# Minibinder design against a Pseudomonas DUF4411 family protein

Target sequence: MIYAWDNYPKEQFPKLWNWVSNQIFLGTISMPLVAFDETTAKTPECGKWLKDEDISILHPDTAILRCAARLKALLEIDGNRYGAGVGENDLIIIATAEIKGLPLVSNESPQLTLPKSLSKYKIPAVCGYKKPPTIVIDFVSFIKQSKATF

Starting binder sequence: GGFLAPPPPASAREAREERQEENRYRGTGGIARYLLDQILDFRAEVAADEDADDDEEAENREVLGMLIRLYRRFVRRFLADLAASSSSSSQ

Here is the predicted structure of the unmutated complex.
């Protein structure tokens, strides 16, 4: 959500953000708790807007955290030895998408050549490597799939 | 992804009501309480499972660690929010 907020300012794209507001109202868009916390910390105005719009916040439960722990083990990340790839928040985000059965919208760049170390896999690589795979698309692709025009 | 056609009005209202019940742990204090409840429930679940093998025990340690780190994070957020709302001069 930070990518969209920074690259498509509300003052210049009011119809886009009205559409996003409607998706939030209809429950089409939901946000893992740790993603919302990161958004609020890095871009407080975006976090406030999302809170005011009453976006669905997906709290991690033990099922989600067991999934995140299994992903951590799958990527061979031992204890706190996170590599240059996904961090703990990213694992919880991916696990939330898996447990809820929802596609993930992320603007992290795909890795054109996968690194040798699994701990260097970023979100798109992890989503493709895991079983079952998690669908991951970027914000522009999400808009295109919706067929919305502004 | 994409957008699905809205369900019948009763179903749409029910989906929105379910979402709001999930959001009742709003605010950093409510989230911290939620995470504390998850920690206590998880410890009870693990204590009841006497047949856990080594892999399950390792997974349980990871889950508890994640819960505790999330809990500490949202307690810190809550305390920071309280400080900001009470006075700027206490910074």
């Amino acid at each position: 959500m930070i990518y969209a907020w920074d690259n498509y300012p509300k003052e210049q794209f009011p119809k886009l953000w009205n559409w996003v507001s409607n998706q939030i109202f209809l429950g089409t868009i939901s946000m893992p708790l740790v993603a919302f916390d990161e958004t609020t910390a890095k871009t407080p105005e975006c976090g406030k807007w999302l809170k005011d719009e009453d976006i669905s916040i997906l709290h991690p439960d033990t099922a989600i955290l067991r999934c995140a722990a299994r992903l951590k083990a799958l990527l061979e990340i031992d204890g706190n030895r996170y590599g240059a790839g996904v961090g703990e928040n990213d694992l919880i985000i991916i696990a939330t998408a898996e447990i809820k059965g929802l596609p993930l919208v992320s603007n992290e760049s795909p890795q054109l050549t996968l690194p040798k170390s699994l701990s260097k896999y970023k979100i798109p690589a992890v989503c493709g490597y895991k079983k079952p795979p998690t669908i991951v698309i970027d914000f522009v692709s999400f808009i295109k799939q919706s067929k919305a025009t502004f | 992804g994409g957008f699905l056609a809205p369900p019948p009005p009763a179903s749409a209202r029910e989906a929105r009501e379910e979402r709001q019940e999930e959001n009742r742990y709003r605010g950093t204090g409510g989230i911290a309480r939620y995470l504390l409840d998850q920690i206590l429930d998880f410890r009870a679940e693990v204590a009841a499972d006497e047949d856990a093998d080594d892999d399950e025990e390792a997974e349980n340690r990871e889950v508890l660690g994640m819960l505790i780190r999330l809990y500490r994070r949202f307690v810190r957020r809550f305390l920071a929010d309280l400080a900001a709302s009470s006075s700027s001069s206490s910074q």

All structures and changes in binding described here are computed, and none has been tested experimentally.

## The N-terminal loop and helical contacts

The model says Phe3→Thr with Asn60→Gln weakens the interface, so the starting design stays. Position 3, in the binder's N-terminal loop, has no steady contact with either side chain. In helix 3, Asn60 hydrogen-bonds to target Arg66, which the longer Gln only grazes, and binder Glu59 stops packing on target Arg70. These losses may explain the result, though the mutations are not tested separately.

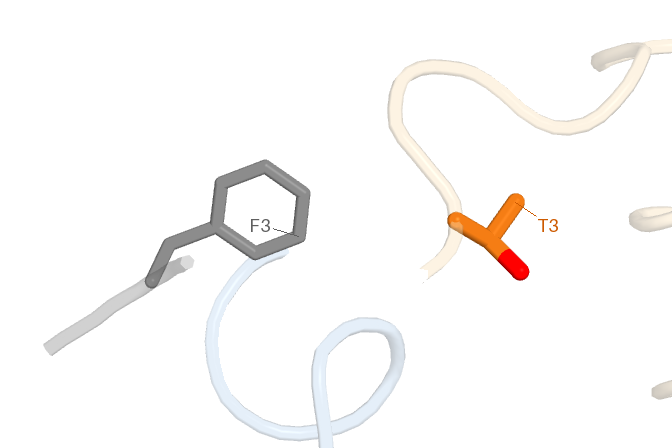
Phe3→Thr, with the old binder laid onto the new pose, the old side chain gray and the new one orange; target residues, blue in close-ups, are too distant to draw here. Here and below, any dashes link polar atoms that lie close in one sampled model; the description keeps to bonds found in a majority of the models.

When you put Gly2→Asn and Arg73→Ser into the binder, predicted affinity holds, and neither is kept. Unlike Gly2, Asn2 packs on target Ile93 and Ser106 and hydrogen-bonds to the latter. In helix 3, Ser73 gives up arginine's salt bridge to target Asp37 and hydrogen bond to target Asn89. Gain and loss may cancel.

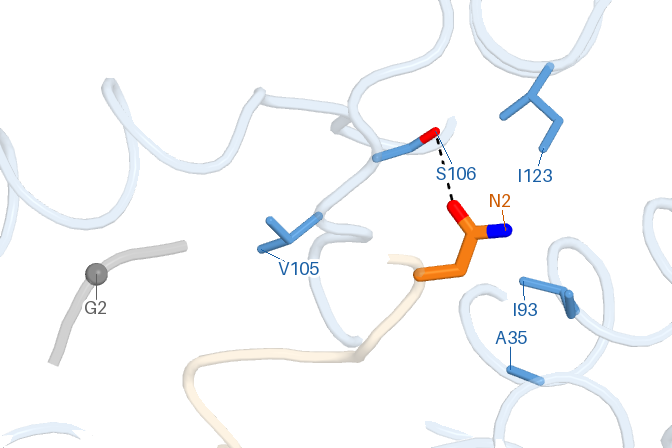
Gly2→Asn, with the old binder laid onto the new pose, near target Ile93, Val105 and Ser106.

In the Leu35→Phe variant, the modeled interaction is strengthened, making this the best design so far. Leu35 in helix 2 has no steady contact, whereas the larger aromatic ring reaches the nonpolar target residues Leu33 and Pro60. Elsewhere, binder Gly1 gains a backbone hydrogen bond to target Met1, and binder Phe3 and Leu70 pack on target Met31 and Leu65, respectively.

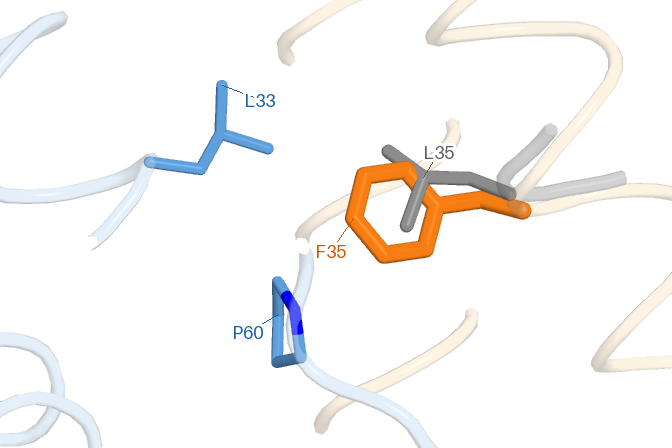
Leu35→Phe beside target Leu33 and Pro60.

Predicted binding after Gln38→Glu and Arg77→His is about the same, and the pair is set aside. Gln38 in helix 2 only brushes the target, while Glu38 hydrogen-bonds to target Thr62. In helix 3, His77 replaces a salt bridge to target Asp37 with a hydrogen bond, so that carboxylate still has a polar partner.

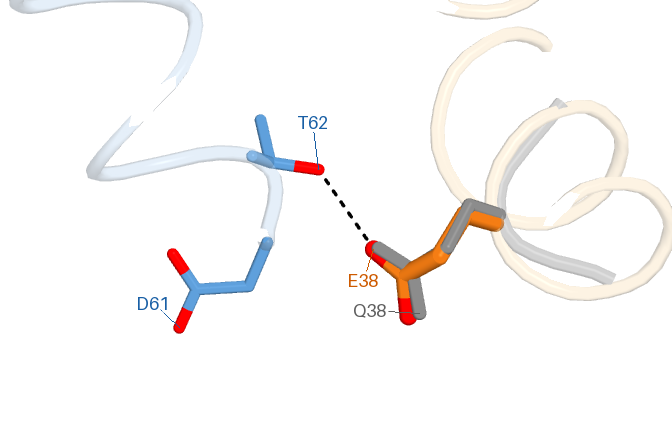
Gln38→Glu beside target Asp61 and Thr62.

Computed for Ala5→Leu: essentially unaltered binding. Ala5 in the N-terminal loop packs on target Phe142. Leucine adds packing on target Pro103 and Val105 and a backbone hydrogen bond to Pro103. The chemistry suits this hydrophobic patch, but the extra contacts bring no clear benefit here, and Ala5 stays.

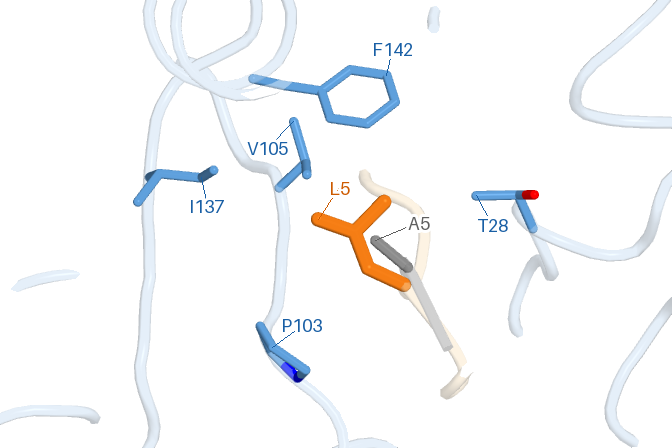
Ala5→Leu near target Pro103, Val105 and Phe142.

Swapping in Pro6→Ile and Glu62→Pro is expected to leave a far weaker binder, so both are dropped. Pro6 rests on target Thr28, Ile29 and Leu102, a surface Ile6 hardly touches. Pro62 loses glutamate's salt bridge to target Lys72 and, lacking a backbone NH, may distort helix 3. The pose shifts, and binder Gly1, Leu4 and Phe42 also lose contacts. Either mutation could be responsible.

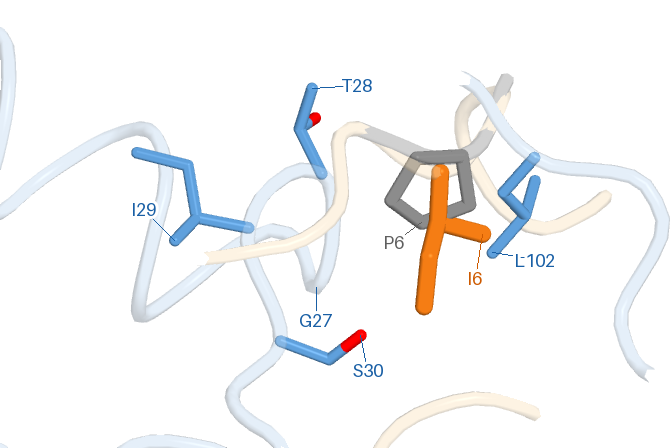
Pro6→Ile near target Thr28, Ile29 and Leu102.

The model says Arg16→Ala with Phe74→Leu weakens the interface, and neither is adopted. In helix 1, alanine loses arginine's packing on target Phe25. In helix 3, Phe74 lies against target Leu33 and Asp37, which the smaller Leu74 scarcely reaches. The neighboring salt bridge from binder Arg73 to target Asp37 also disappears. Side-chain reach may matter at either site.

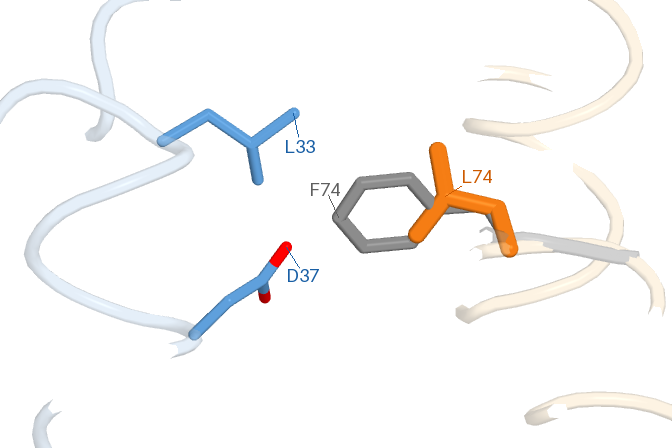
Phe74→Leu beside target Leu33 and Asp37.

## The N-terminus and the first two helices

When you put Gly1→Ser and Ile31→Ala into the binder, predicted affinity rises, and this becomes the best design so far. Ser1 retains the backbone hydrogen bond to target Met1 and adds one from its backbone to target Glu38. Ala31 in helix 2 gives up most of isoleucine's contact with target Leu33, while binder Tyr34 gains a hydrogen bond to the backbone of target Asp61. The smaller residue may let the helix settle differently, but neither mutation can be credited alone.

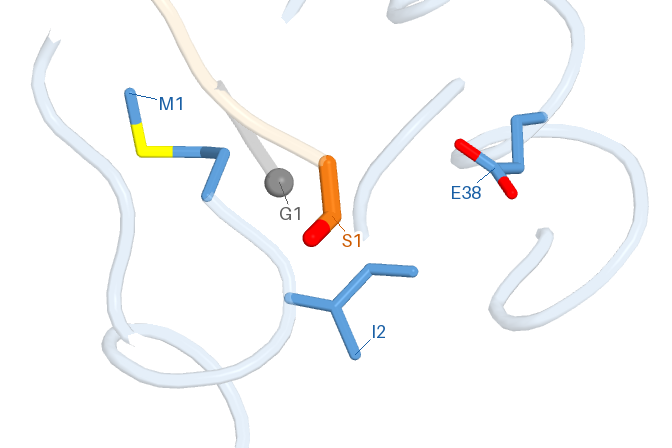
Gly1→Ser near target Met1, Ile2 and Glu38.

In the Glu22→Asp and Glu56→Gln variant, the modeled interaction is strengthened, and both are carried forward. Asp22 in helix 1 loses a faint contact with target Ile57. Gln56 in helix 3 just reaches target Arg66, where glutamate had no steady contact. Binder Arg16 gains a hydrogen bond to the backbone of target Phe25, but such small changes do not clearly explain the improvement.

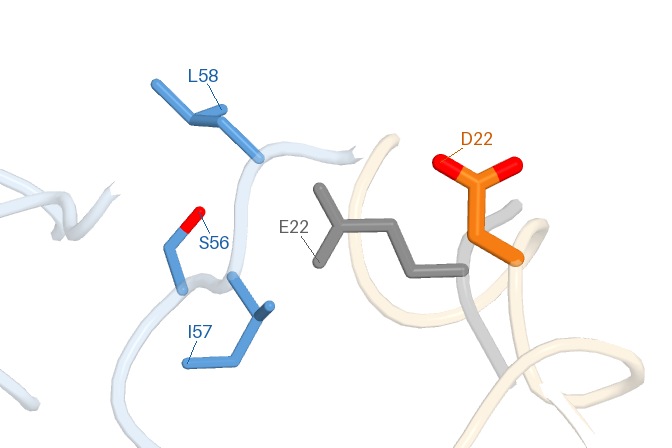
Glu22→Asp near target Ser56, Ile57 and Leu58.

Predicted binding after Ala5→Leu and Glu18→Arg is stronger, giving a new best design so far. Leu5 keeps the backbone hydrogen bond that Ala5 now makes to target Pro103 and adds packing on target Pro103, Val105 and Phe142. Binder Pro6 and Pro8 gain packing along target Thr28 to Ser30, although binder Arg16 loses its new hydrogen bond. Position 18 in helix 1 has no steady contact either way. Since Ala5→Leu alone was neutral earlier, the gain may depend on Arg18 or on the intervening mutations.

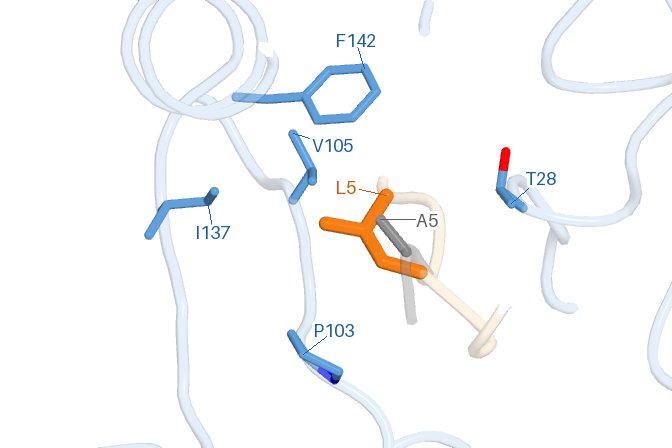
Ala5→Leu among target Thr28, Pro103, Val105 and Phe142.

Computed for Phe3→Asn with Gln38→Leu: far weaker binding, so the pair is discarded. By now Phe3 sits among target Met1, Ile29, Val105, Phe139 and Phe142, with a backbone hydrogen bond to Val105. The small, polar Asn3 holds none of these contacts, and binder Ser1, Pro6 and Pro8 lose contacts too. Leu38 packs more closely than glutamine on target Asp61 and Thr62. Loss of the hydrophobic anchor is the likelier cause, though it is not isolated.

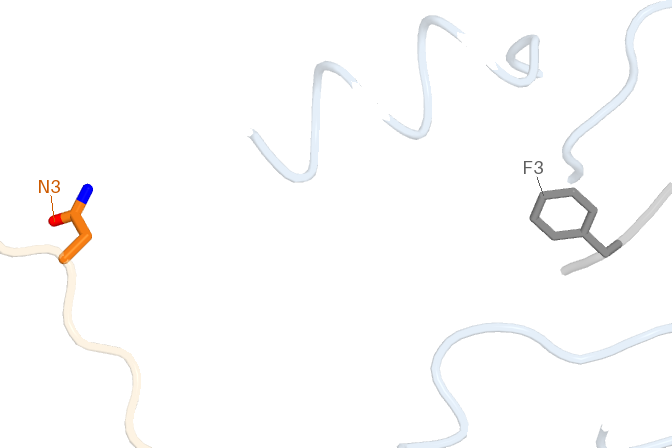
Phe3→Asn, with the old binder laid onto the new pose and no target residue near enough to draw.

Swapping in Arg19→Leu and Arg77→Tyr is expected to leave a weaker binder, and neither is retained. Arg19 in helix 1 packs on target Phe25 and hydrogen-bonds to its backbone. Leucine's side chain cannot donate that bond and makes no steady contact, and binder Pro9, Ala15 and Asn23 also lose contacts. Tyr77 still packs on target Asp37, with a hydrogen bond replacing the salt bridge. A similar exchange was tolerated in the His77 variant, which points tentatively to position 19.

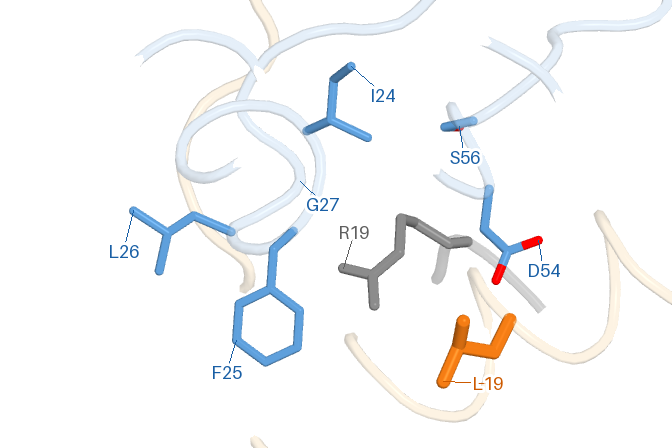
Arg19→Leu near target Phe25, Leu26 and Asp54.

## The patch around target Pro60

The model says Tyr34→Phe leaves the interface intact, and Tyr34 stays. Removing the hydroxyl costs the hydrogen bonds to the backbone of target Pro60 and Asp61, but the ring packs on both residues and on target His59. Binder Gln38 gains a hydrogen bond to the backbone of target Thr62, perhaps compensating. The hydroxyl appears dispensable.

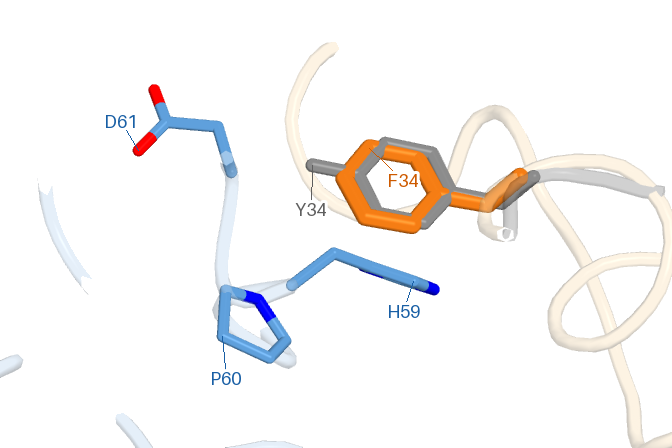
Tyr34→Phe beside target His59, Pro60 and Asp61.

When you put Phe35→Leu into the binder, predicted affinity holds, and the reversal is not adopted. Leu35 leaves target Leu33 and only skims target Pro60, while binder Ala31 picks up packing on Leu33. Phenylalanine helped earlier, so its value seems to depend on the rest of the design, possibly because other contacts now make up for its absence.

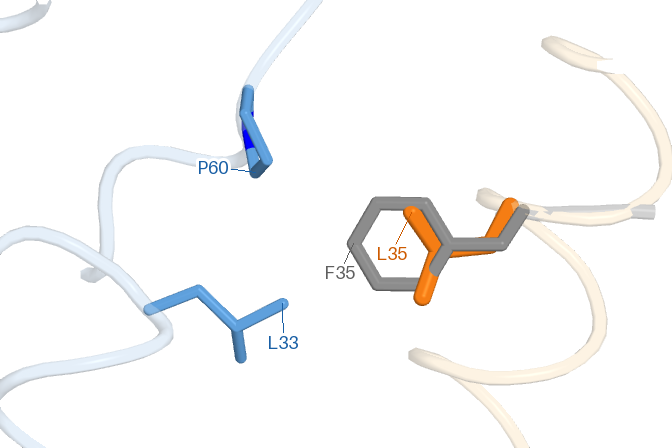
Phe35→Leu beside target Leu33 and Pro60.

## The N-terminal loop and helix 3

In the Pro8→Leu variant, the modeled interaction is preserved, and Pro8 remains. Both residues pack on target Thr28, and leucine also reaches target Leu26. The added nonpolar contact may be offset by the loss of proline's rigidity in the loop.

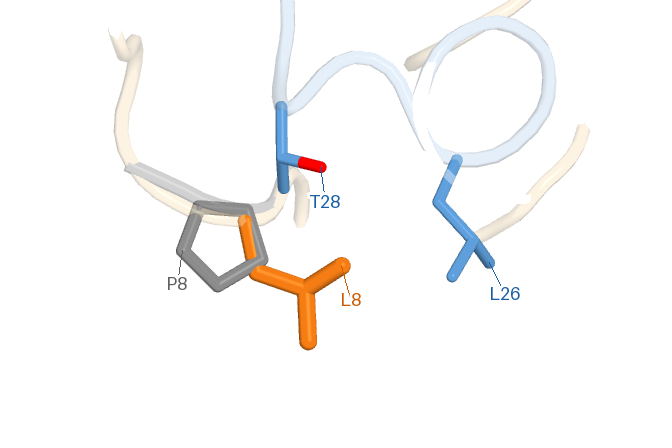
Pro8→Leu beside target Leu26 and Thr28.

Predicted binding after Pro9→Ala and Arg73→Tyr is about the same, so neither is carried forward. Ala9 loses proline's packing on target Gly27. Tyr73 packs on and hydrogen-bonds to target Asp37, replacing arginine's salt bridge there and dropping its bond to target Asn89. Binder Arg19 gains a salt bridge to target Asp54. As in the Ser73 variant, Arg73 looks replaceable, at least alongside other changes.

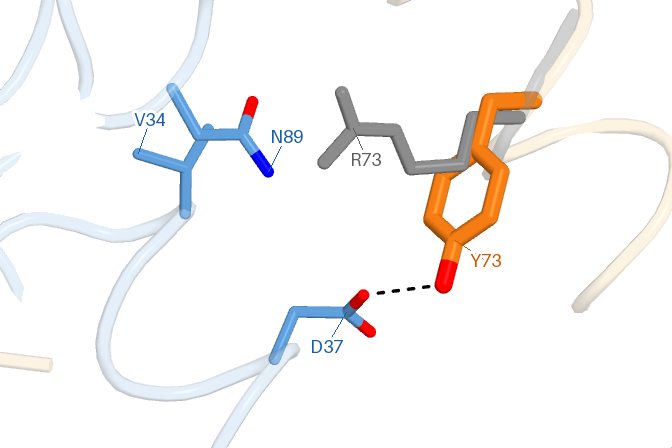
Arg73→Tyr near target Val34, Asp37 and Asn89.

Computed for Ser1→Gly with Val63→Lys: weaker binding, and both are rejected. Gly1 retains the backbone hydrogen bond to target Met1. Val63 in helix 3 packs on target Leu65 and Arg66, whereas Lys63 packs on target Thr62 and Leu65 and brings a positive charge close to Arg66. Binder Phe42 and Glu59 lose packing nearby. Charge repulsion is a plausible cause, although a contribution from Gly1 cannot be excluded.

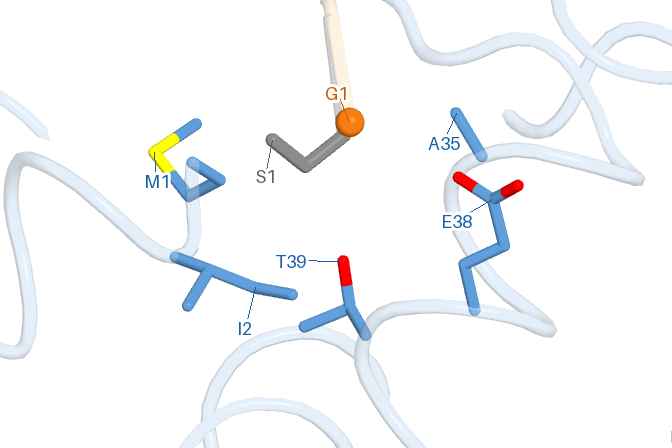
Ser1→Gly near target Met1, Ile2 and Glu38.

Swapping in Gln56→Ala and Phe74→Leu is expected to leave a weaker binder, so the pair is not kept. Ala56 loses only a glancing contact with target Arg66, while Leu74 again falls short of packing on target Leu33 and Asp37. Binder Tyr25 and Tyr34 lose hydrogen bonds, and gains elsewhere do not appear to compensate. Both Leu74 variants fare worse, which suggests the ring matters, though each carries a second mutation.

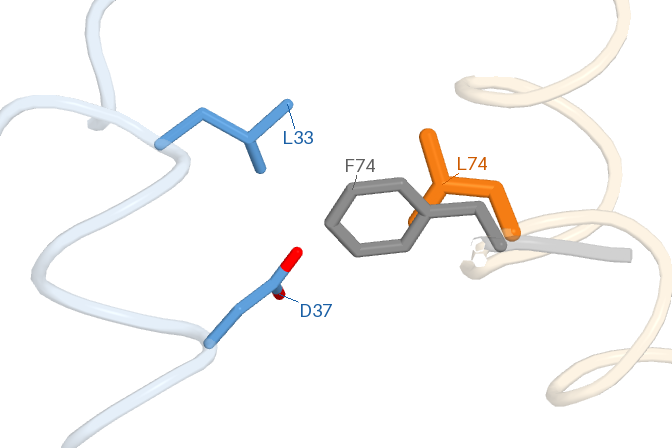
Phe74→Leu next to target Leu33 and Asp37.

## What the target wants from a binder

The best design overall carries Gly1→Ser, Ala5→Leu, Glu18→Arg, Glu22→Asp, Ile31→Ala, Leu35→Phe and Glu56→Gln. It is predicted to bind far better than the starting design, with a confidently modeled interface.

Final binder sequence: SGFLLPPPPASAREARERRQEDNRYRGTGGAARYFLDQILDFRAEVAADEDADDDQEAENREVLGMLIRLYRRFVRRFLADLAASSSSSSQ

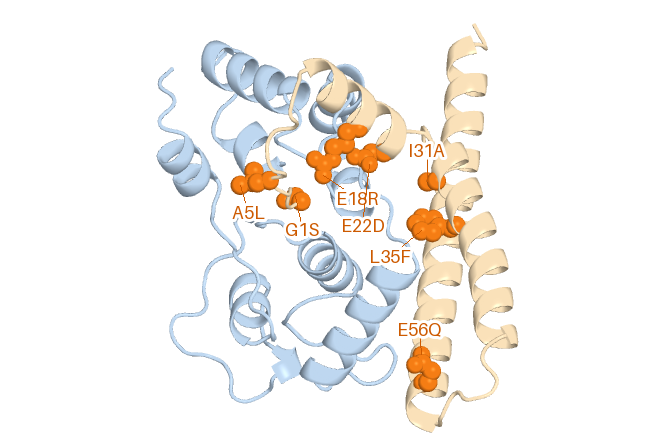
The final complex, with the target pale blue, the binder pale orange and side chains that differ from the start shown as orange spheres.

The predictions favor a hydrophobic N-terminal loop held by backbone hydrogen bonds. Binder Phe3 and Leu5 cover the patch around target Val105 and Phe142, while binder Leu4 and Pro6 lie against target Leu102. In helix 1, they favor hydrogen-bond donors, with Arg19 reaching the backbone of target Phe25 and Asn23 that of target Ile55 and Ile57.

Around target Leu33 and Pro60, the models favor aromatic rings: Phe at binder position 74, Tyr or Phe at 34 and, depending on context, Phe at 35. Binder Val63, Met66, Leu67 and Leu70 provide nonpolar cover for target Leu65. Nearby, binder Glu45, Glu59 and Glu62 complement the positive patch of target Arg66, Arg70 and Lys72, and binder Asn60 hydrogen-bonds to Arg66. Binder Arg73 and Arg77 pair with target Asp37, though both positions show some tolerance for other polar residues.

The predictions argue against a small polar residue at binder position 3 once the loop is seated, leucine at 19 or 74, a positive charge at 63, and replacing Pro6 or putting proline into helix 3. These cautions all come from paired mutations, so the blame on any single one remains an inference.